The binder covers a largely nonpolar patch on a transglycosylase SLT domain-containing protein from Neisseriales. The patch takes in one face of a helix near the target's C-terminus, a neighboring tryptophan and the adjoining loops. The binder is a nanobody of 113 residues. All structures and outcomes here come from a computational model, so they are plausible predictions that no experiment has checked.

Target sequence: MLKKLLQLLFIINISNSLAISVTNYSDEKPKSANYYTTSHSAPQKLKPGSACWSRAESRYGVPASLLVAIAKVESRFNPRALGKNDNGSYDIGLMQINSGWLKKLQQYNISENDLYDPCTNIMVGAWILSDNINRLGYNWNAVGAYNAKTISKREKYAKKVHKAIIELGYNN

Starting nanobody: QVQLQESGGGLVQPGGSLRLSCAASGTRYPIPLYGWYRQAPGKERELVASIMDGVSPIYAESVEGRFTISRDNVKNTLYLQMNSLKPEDTAMYYCRDLIRGSWGQGTQVTVSS

Predicted structure:
Amino acid sequence: MLKKLLQLLFIINISNSLAISVTNYSDEKPKSANYYTTSHSAPQKLKPGSACWSRAESRYGVPASLLVAIAKVESRFNPRALGKNDNGSYDIGLMQINSGWLKKLQQYNISENDLYDPCTNIMVGAWILSDNINRLGYNWNAVGAYNAKTISKREKYAKKVHKAIIELGYNN
Amino acid sequence: QVQLQESGGGLVQPGGSLRLSCAASGTRYPIPLYGWYRQAPGKERELVASIMDGVSPIYAESVEGRFTISRDNVKNTLYLQMNSLKPEDTAMYYCRDLIRGSWGQGTQVTVSS
């Protein structure tokens, strides 16, 4: 998944239907080696510090602590979570990947069912967040854009993620 | 590794003001999140204020309205303006990188009663 997810090319962020002041697609694509095969490894831990979080950080340059905090806010670490939205879309798995991404993800050989795998879900979420950073800059607006369209909702979301980081970092 | 160096602590009378600084160096990081913590004698370390670029800061209730956190992104320096200081503000103050968990060495603030 990773090779096709970010080594591809021209991802338009569907979850950001509001004004995005700069739309730059990163040329730092996911490695074409696909998402690393999921069923060959030991069972993955979904707690802070799991190897999947660190792999996503290494792959996409987004901090593992931030990804863990987003997963806490989005699903409370439930890899089977399914959220429904007012516009008929739905959010899938640990990082609550919006179904609007499915058409693009299928181009990378990632199915809806694959998003229930925690490691795949984490890698896709990291890819989305890295794309937000490239388009919106090194700031918390990019974090807020993971979940929200308007500036005020982005700020509210970023504050939730901020509080989650504080709570999780208590354990160092 | 992020390196954090606080400065600006000292002795001050009640009602006085101090400005703390925290110089951050040692790594490029895509999304900075910094905070000020404090630890009074015999108490646990507590969050005082935290700042994220592009959003409003978060303050502990005990300091809201009196303390102001800010950041200079060009100098990569975090500030804490402390006004209307009280004896209960006496503590060692620490800067922290909340993303990586790194701490500074601390700077002492003493408010004499």

Numbering runs sequentially along each chain, without an antibody scheme. At the outset, CDR1 lies against the target's Tyr138 and Trp140, CDR2 gathers around His162, and CDR3 reaches Pro63, Ile165 and Ile166. Every replacement is in the nanobody, and each variant is built from and compared with the incumbent, the best design so far.

## Variant 1: S50N and R96K

S50N in CDR2 with R96K in CDR3 scores below the incumbent. Ser50 hydrogen-bonds to the target's His162, and Arg96 to the backbone of its Gly169. Both new side chains can form hydrogen bonds, but their reach and geometry differ. The model cannot place this variant reliably, and the two effects cannot be separated.

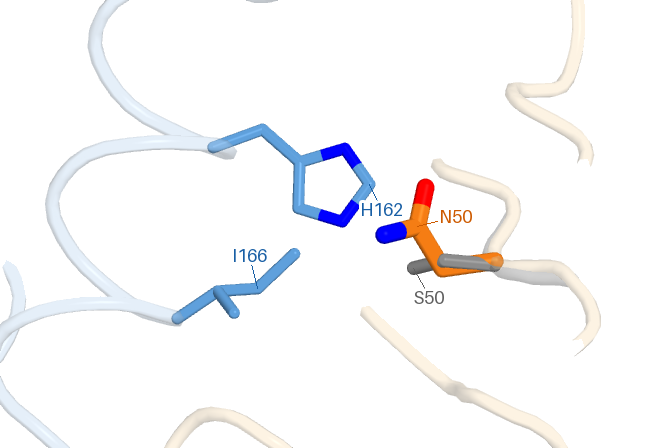
S50N near the target's His162 and Ile166, overlaid on the earlier pose, with the old side chain gray, the new one orange and target residues blue. Only one of the repeated predictions is pictured each time, with dashes for its possible hydrogen bonds; the text goes by what most predictions agree on, which may be fewer bonds.

## Variant 2: L33F and M52L

Together, L33F in CDR1 and M52L in CDR2 are predicted to destabilize the complex. Leu33 rests on the target's Trp140, His162 and Ile165, and Met52 on its Trp140, Ala158, Lys159 and His162. A bulkier ring or a branched chain could crowd this shared patch, but no dependable pose emerges to show it.

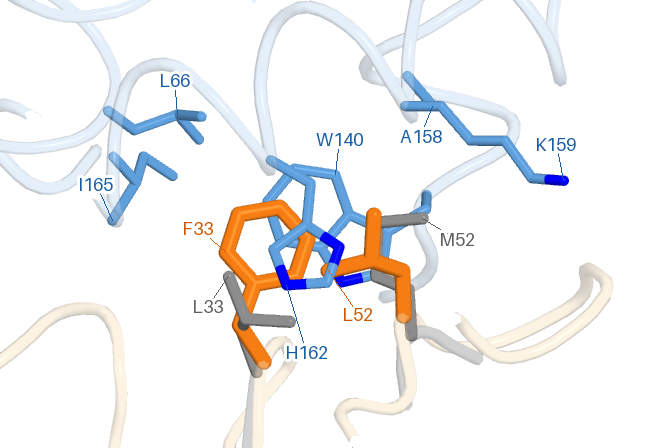
L33F and M52L, overlaid on the earlier pose, near the target's Trp140, Ala158, His162 and Ile165.

## Variant 3: I99A

With I99A in CDR3, predicted affinity is lower. Ile99 lies against the target's Pro63 and Trp140, and its backbone hydrogen-bonds to Ser65. Alanine could still offer that backbone bond, so the likelier cost is lost nonpolar bulk, although the variant's placement is uncertain.

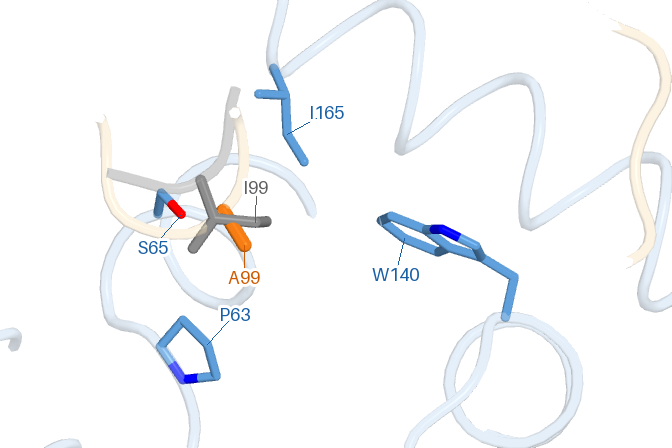
I99A beside the target's Pro63, Ser65, Trp140 and Ile165.

## Variant 4: I58R

The CDR2 replacement I58R scores below the incumbent. Ile58 leans on the target's His162, while the arginine variant has no trustworthy pose. A positive charge may be unwelcome beside a helix that already carries Lys159 and Lys163.

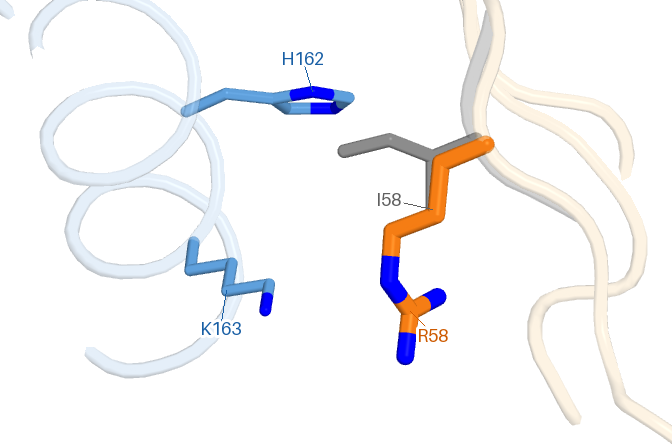
I58R, overlaid on the earlier pose, near the target's His162 and Lys163.

## Variant 5: P32N

P32N in CDR1 is predicted to stabilize the complex and becomes the incumbent. Asn32 keeps the backbone hydrogen bond that proline makes to the target's Trp140. The nanobody shifts, so that its Ile31 gains contact with Tyr138 while its Leu33 leaves Trp140. Removing the proline ring may let the loop settle more comfortably.

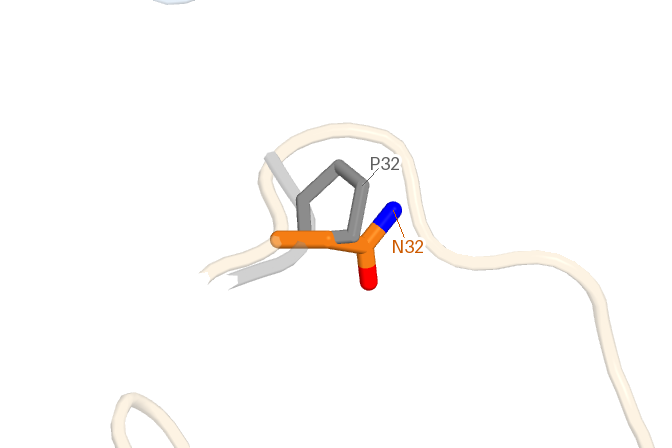
P32N, with the old binder overlaid on the new pose and no target residue near enough to draw.

## Variant 6: I99K

I99K in CDR3 scores far below the incumbent. The isoleucine's contacts with the target's Pro63, Trp140 and Ser65 give way to an unresolved binding arrangement. Lysine brings a charge to nonpolar neighbors, and together with the alanine result this suggests that the site needs a substantial hydrophobic side chain.

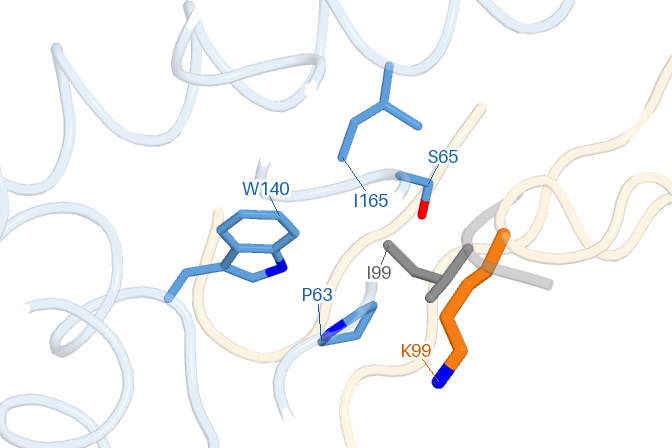
I99K beside the target's Pro63, Ser65, Trp140 and Ile165.

## Variant 7: S56E

S56E in CDR2 leaves predicted affinity essentially unchanged, and the incumbent stays. Serine and glutamate both merely graze the target's Lys159. Opposite charges might attract, but at this edge of the interface water probably weakens any pairing.

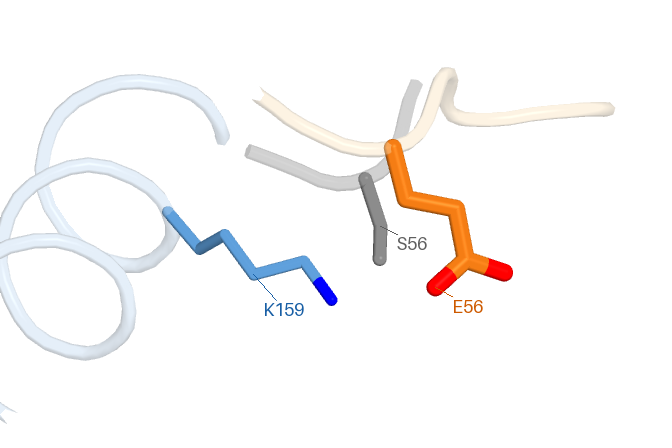
S56E near the target's Lys159.

## Variant 8: G54E and V55S

Predicted affinity is higher with G54E and V55S in CDR2, and both are carried forward. In the outgoing incumbent, Gly54 brushes the target's Glu155 and Val55 rests against Lys159. Neither new residue holds a lasting target contact, but the nanobody repositions and its Leu33 regains Trp140. A more polar loop tip may allow better seating elsewhere, though neither replacement can be credited alone.

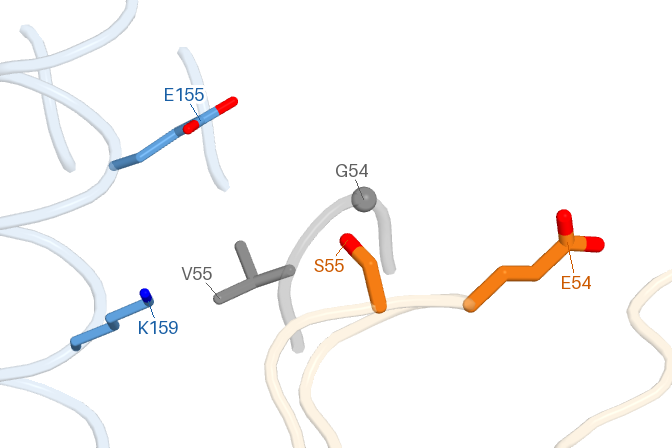
G54E and V55S near the target's Glu155 and Lys159.

## Variant 9: L33V

L33V in CDR1 scores far above the incumbent and takes its place. Valine touches the same target residues as leucine: Trp140, His162 and Ile165. As the pose adjusts, the nanobody's Ser50 meets Ile166 and its Asp53 hydrogen-bonds to Trp140, while Asn32 loses its backbone bond to that tryptophan. A side chain that branches at the beta carbon, next to the backbone, may fit this spot better and let CDR2 engage more fully.

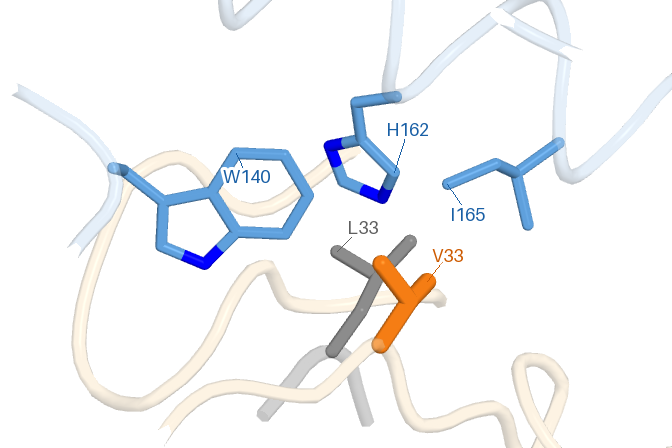
L33V against the target's Trp140, His162 and Ile165.

## Variant 10: V33I

V33I in CDR1 scores about level with the incumbent, so valine stays. Isoleucine keeps the contacts with the target's Trp140, His162 and Ile165, though the nanobody's Ile58 loses Lys163. Isoleucine has leucine's size and valine's beta branch, which suggests that shape matters here more than simply being small.

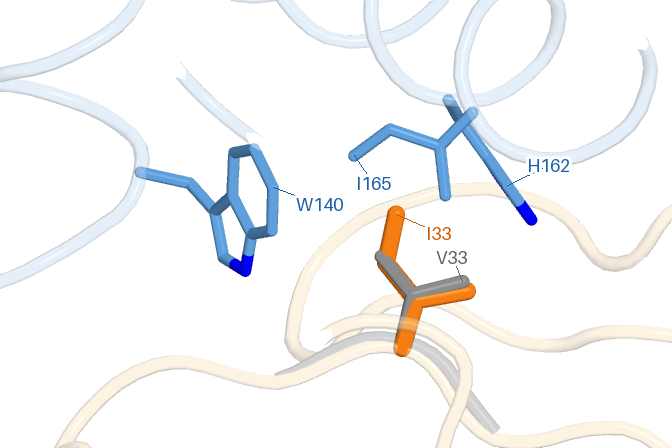
V33I against the target's Trp140, His162 and Ile165, with the old binder overlaid on the new pose.

## Variant 11: L98T and I99V

L98T with I99V in CDR3 is predicted to destabilize the complex greatly. Leu98 spans the target's Ile165 and Ile166, whereas threonine reaches only Ile165. Val99 keeps Pro63 and the backbone bond to Ser65, and adds Ile165. Elsewhere, the nanobody's Ile31 gains Val143, and the hydrogen bond to Trp140 passes from Asp53 back to Asn32. Shortening both side chains and adding a hydroxyl probably weakens the nonpolar cover, but the cost cannot be divided between them.

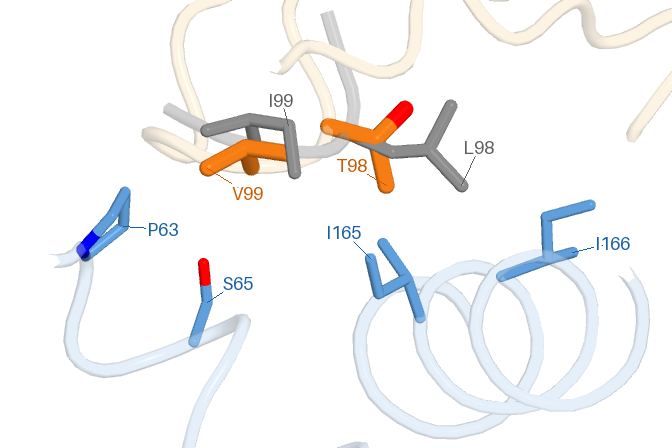
L98T and I99V beside the target's Pro63, Ser65, Ile165 and Ile166.

## Variant 12: L98V

For L98V in CDR3, predicted affinity is lower. Valine still touches the target's Ile165 and Ile166. The nanobody even gains contacts, from Val33 to Ile166, framework Leu47 to Tyr170, and the Asn32 backbone to Trp140. These do not explain the decline, though leucine's shape may fit the helix face more snugly.

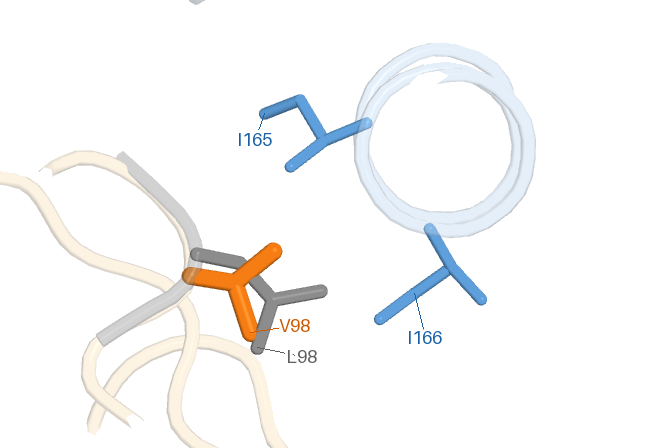
L98V against the target's Ile165 and Ile166.

## Variant 13: V33H

V33H in CDR1 scores far below the incumbent. Valine nestles among the target's Trp140, His162 and Ile165, but with histidine the model settles on no convincing arrangement. A flat, polar ring probably suits this site poorly in both shape and chemistry.

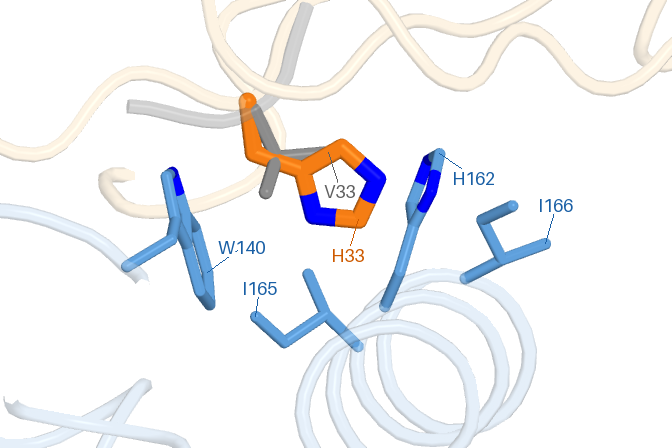
V33H, overlaid on the earlier pose, near the target's Trp140, His162, Ile165 and Ile166.

## Variant 14: M52L and L98I

Combining M52L in CDR2 with L98I in CDR3 makes predicted affinity much lower. Both positions keep their target partners: Trp140, Ala158 and His162 for residue 52, and Ile165 and Ile166 for residue 98. The pose moves, however. The nanobody's Tyr29 loses a hydrogen bond to Glu57 and contact with Pro63, and Val33 loses Ile165. Ile31 gains Val143, and Asn32 and Ile99 regain Trp140, apparently without compensating. Small changes in branching may thus unseat a distant part of the interface.

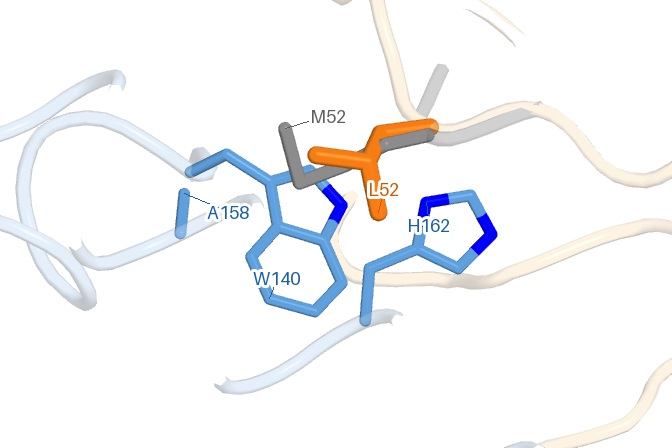
M52L against the target's Trp140, Ala158 and His162, with the old binder overlaid on the new pose.

## Variant 15: L98I

On its own, L98I in CDR3 is predicted to destabilize the complex. Isoleucine holds the target's Ile165 but loses Ile166. The nanobody's Tyr29 again leaves Glu57 and Pro63, and Asp53 leaves Trp140, while Ile31 gains Val143, Asn32 gains Trp140 and Ile99 gains Ile165. Beta branching seems unsuited to position 98. The drop is smaller than in variant 14, suggesting that M52L adds a cost there.

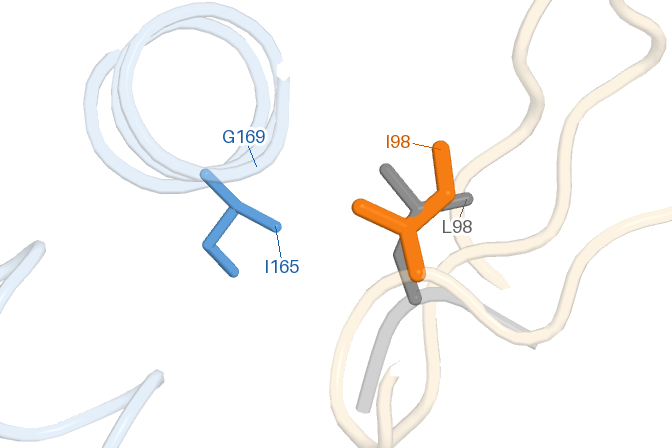
L98I near the target's Ile165 and Gly169, with the old binder overlaid on the new pose.

## Variant 16: P30V

P30V in CDR1 scores far below the incumbent. Valine rests on the target's Tyr138 as proline does, while the nanobody's Ile31 adds Ile133 and Val143 and the Asn32 backbone bond to Trp140 returns. The contacts leave the result unexplained. Proline's rigidity may help hold the loop in shape.

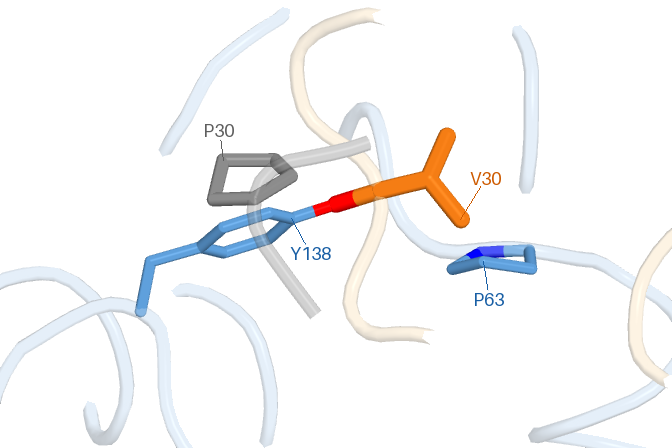
P30V near the target's Pro63 and Tyr138, with the old binder overlaid on the new pose.

## Variant 17: R28I and M52L

R28I in CDR1 with M52L in CDR2 gives a much lower predicted affinity. Residue 28 has no persistent target contact in either form, and Leu52 keeps methionine's partners, Trp140, Ala158 and His162. As in variant 14, the nanobody shifts: Tyr29 loses Glu57 and Pro63, Val33 loses Ile165, and Asn32 regains its bond to Trp140. The repeated pattern points toward M52L, but that replacement is never tested alone, and R28I could disturb neighboring Tyr29.

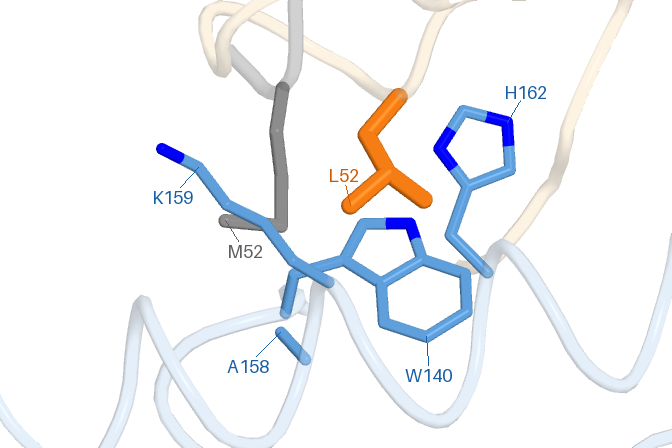
M52L against the target's Trp140, Ala158, Lys159 and His162.

## What the target wants

The best design is variant 9, which carries P32N, L33V, G54E and V55S and scores far above the starting nanobody, with a confidently modelled interface.

Final nanobody: QVQLQESGGGLVQPGGSLRLSCAASGTRYPINVYGWYRQAPGKERELVASIMDESSPIYAESVEGRFTISRDNVKNTLYLQMNSLKPEDTAMYYCRDLIRGSWGQGTQVTVSS

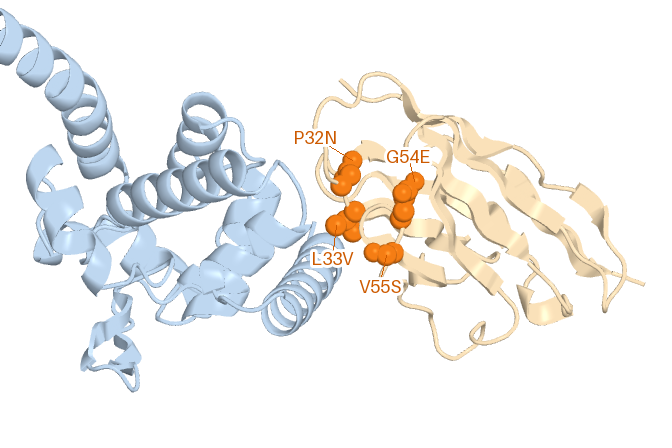
The whole final complex, with the target pale blue, the binder pale orange and side chains that differ from the start as orange spheres.

The predictions favor closely fitted nonpolar side chains over the target's Trp140, His162, Ile165 and Ile166. On the nanobody, that means beta-branched valine or isoleucine at 33, leucine at 98, isoleucine at 58 and probably flexible methionine at 52. Ile99 suits the target's Pro63, and Pro30 its Tyr138.

Hydrogen bonds surround this core in the model, running from the nanobody's Tyr29 to Glu57, Ser50 to His162, Asp53 to Trp140, Arg96 to the Gly169 backbone, and the Ile99 backbone to Ser65. Asparagine is preferred to proline at 32, and the CDR2 tip accepts polar residues at 54 to 56.

The predictions argue against rings at 33, positive charge at 58 or 99, alanine at 99, beta branching at 98 and valine at 30. Extra contacts alone are a poor guide, since several lower-scoring variants gain them. The favored designs put the right shape at each central position while keeping the surrounding contacts in place.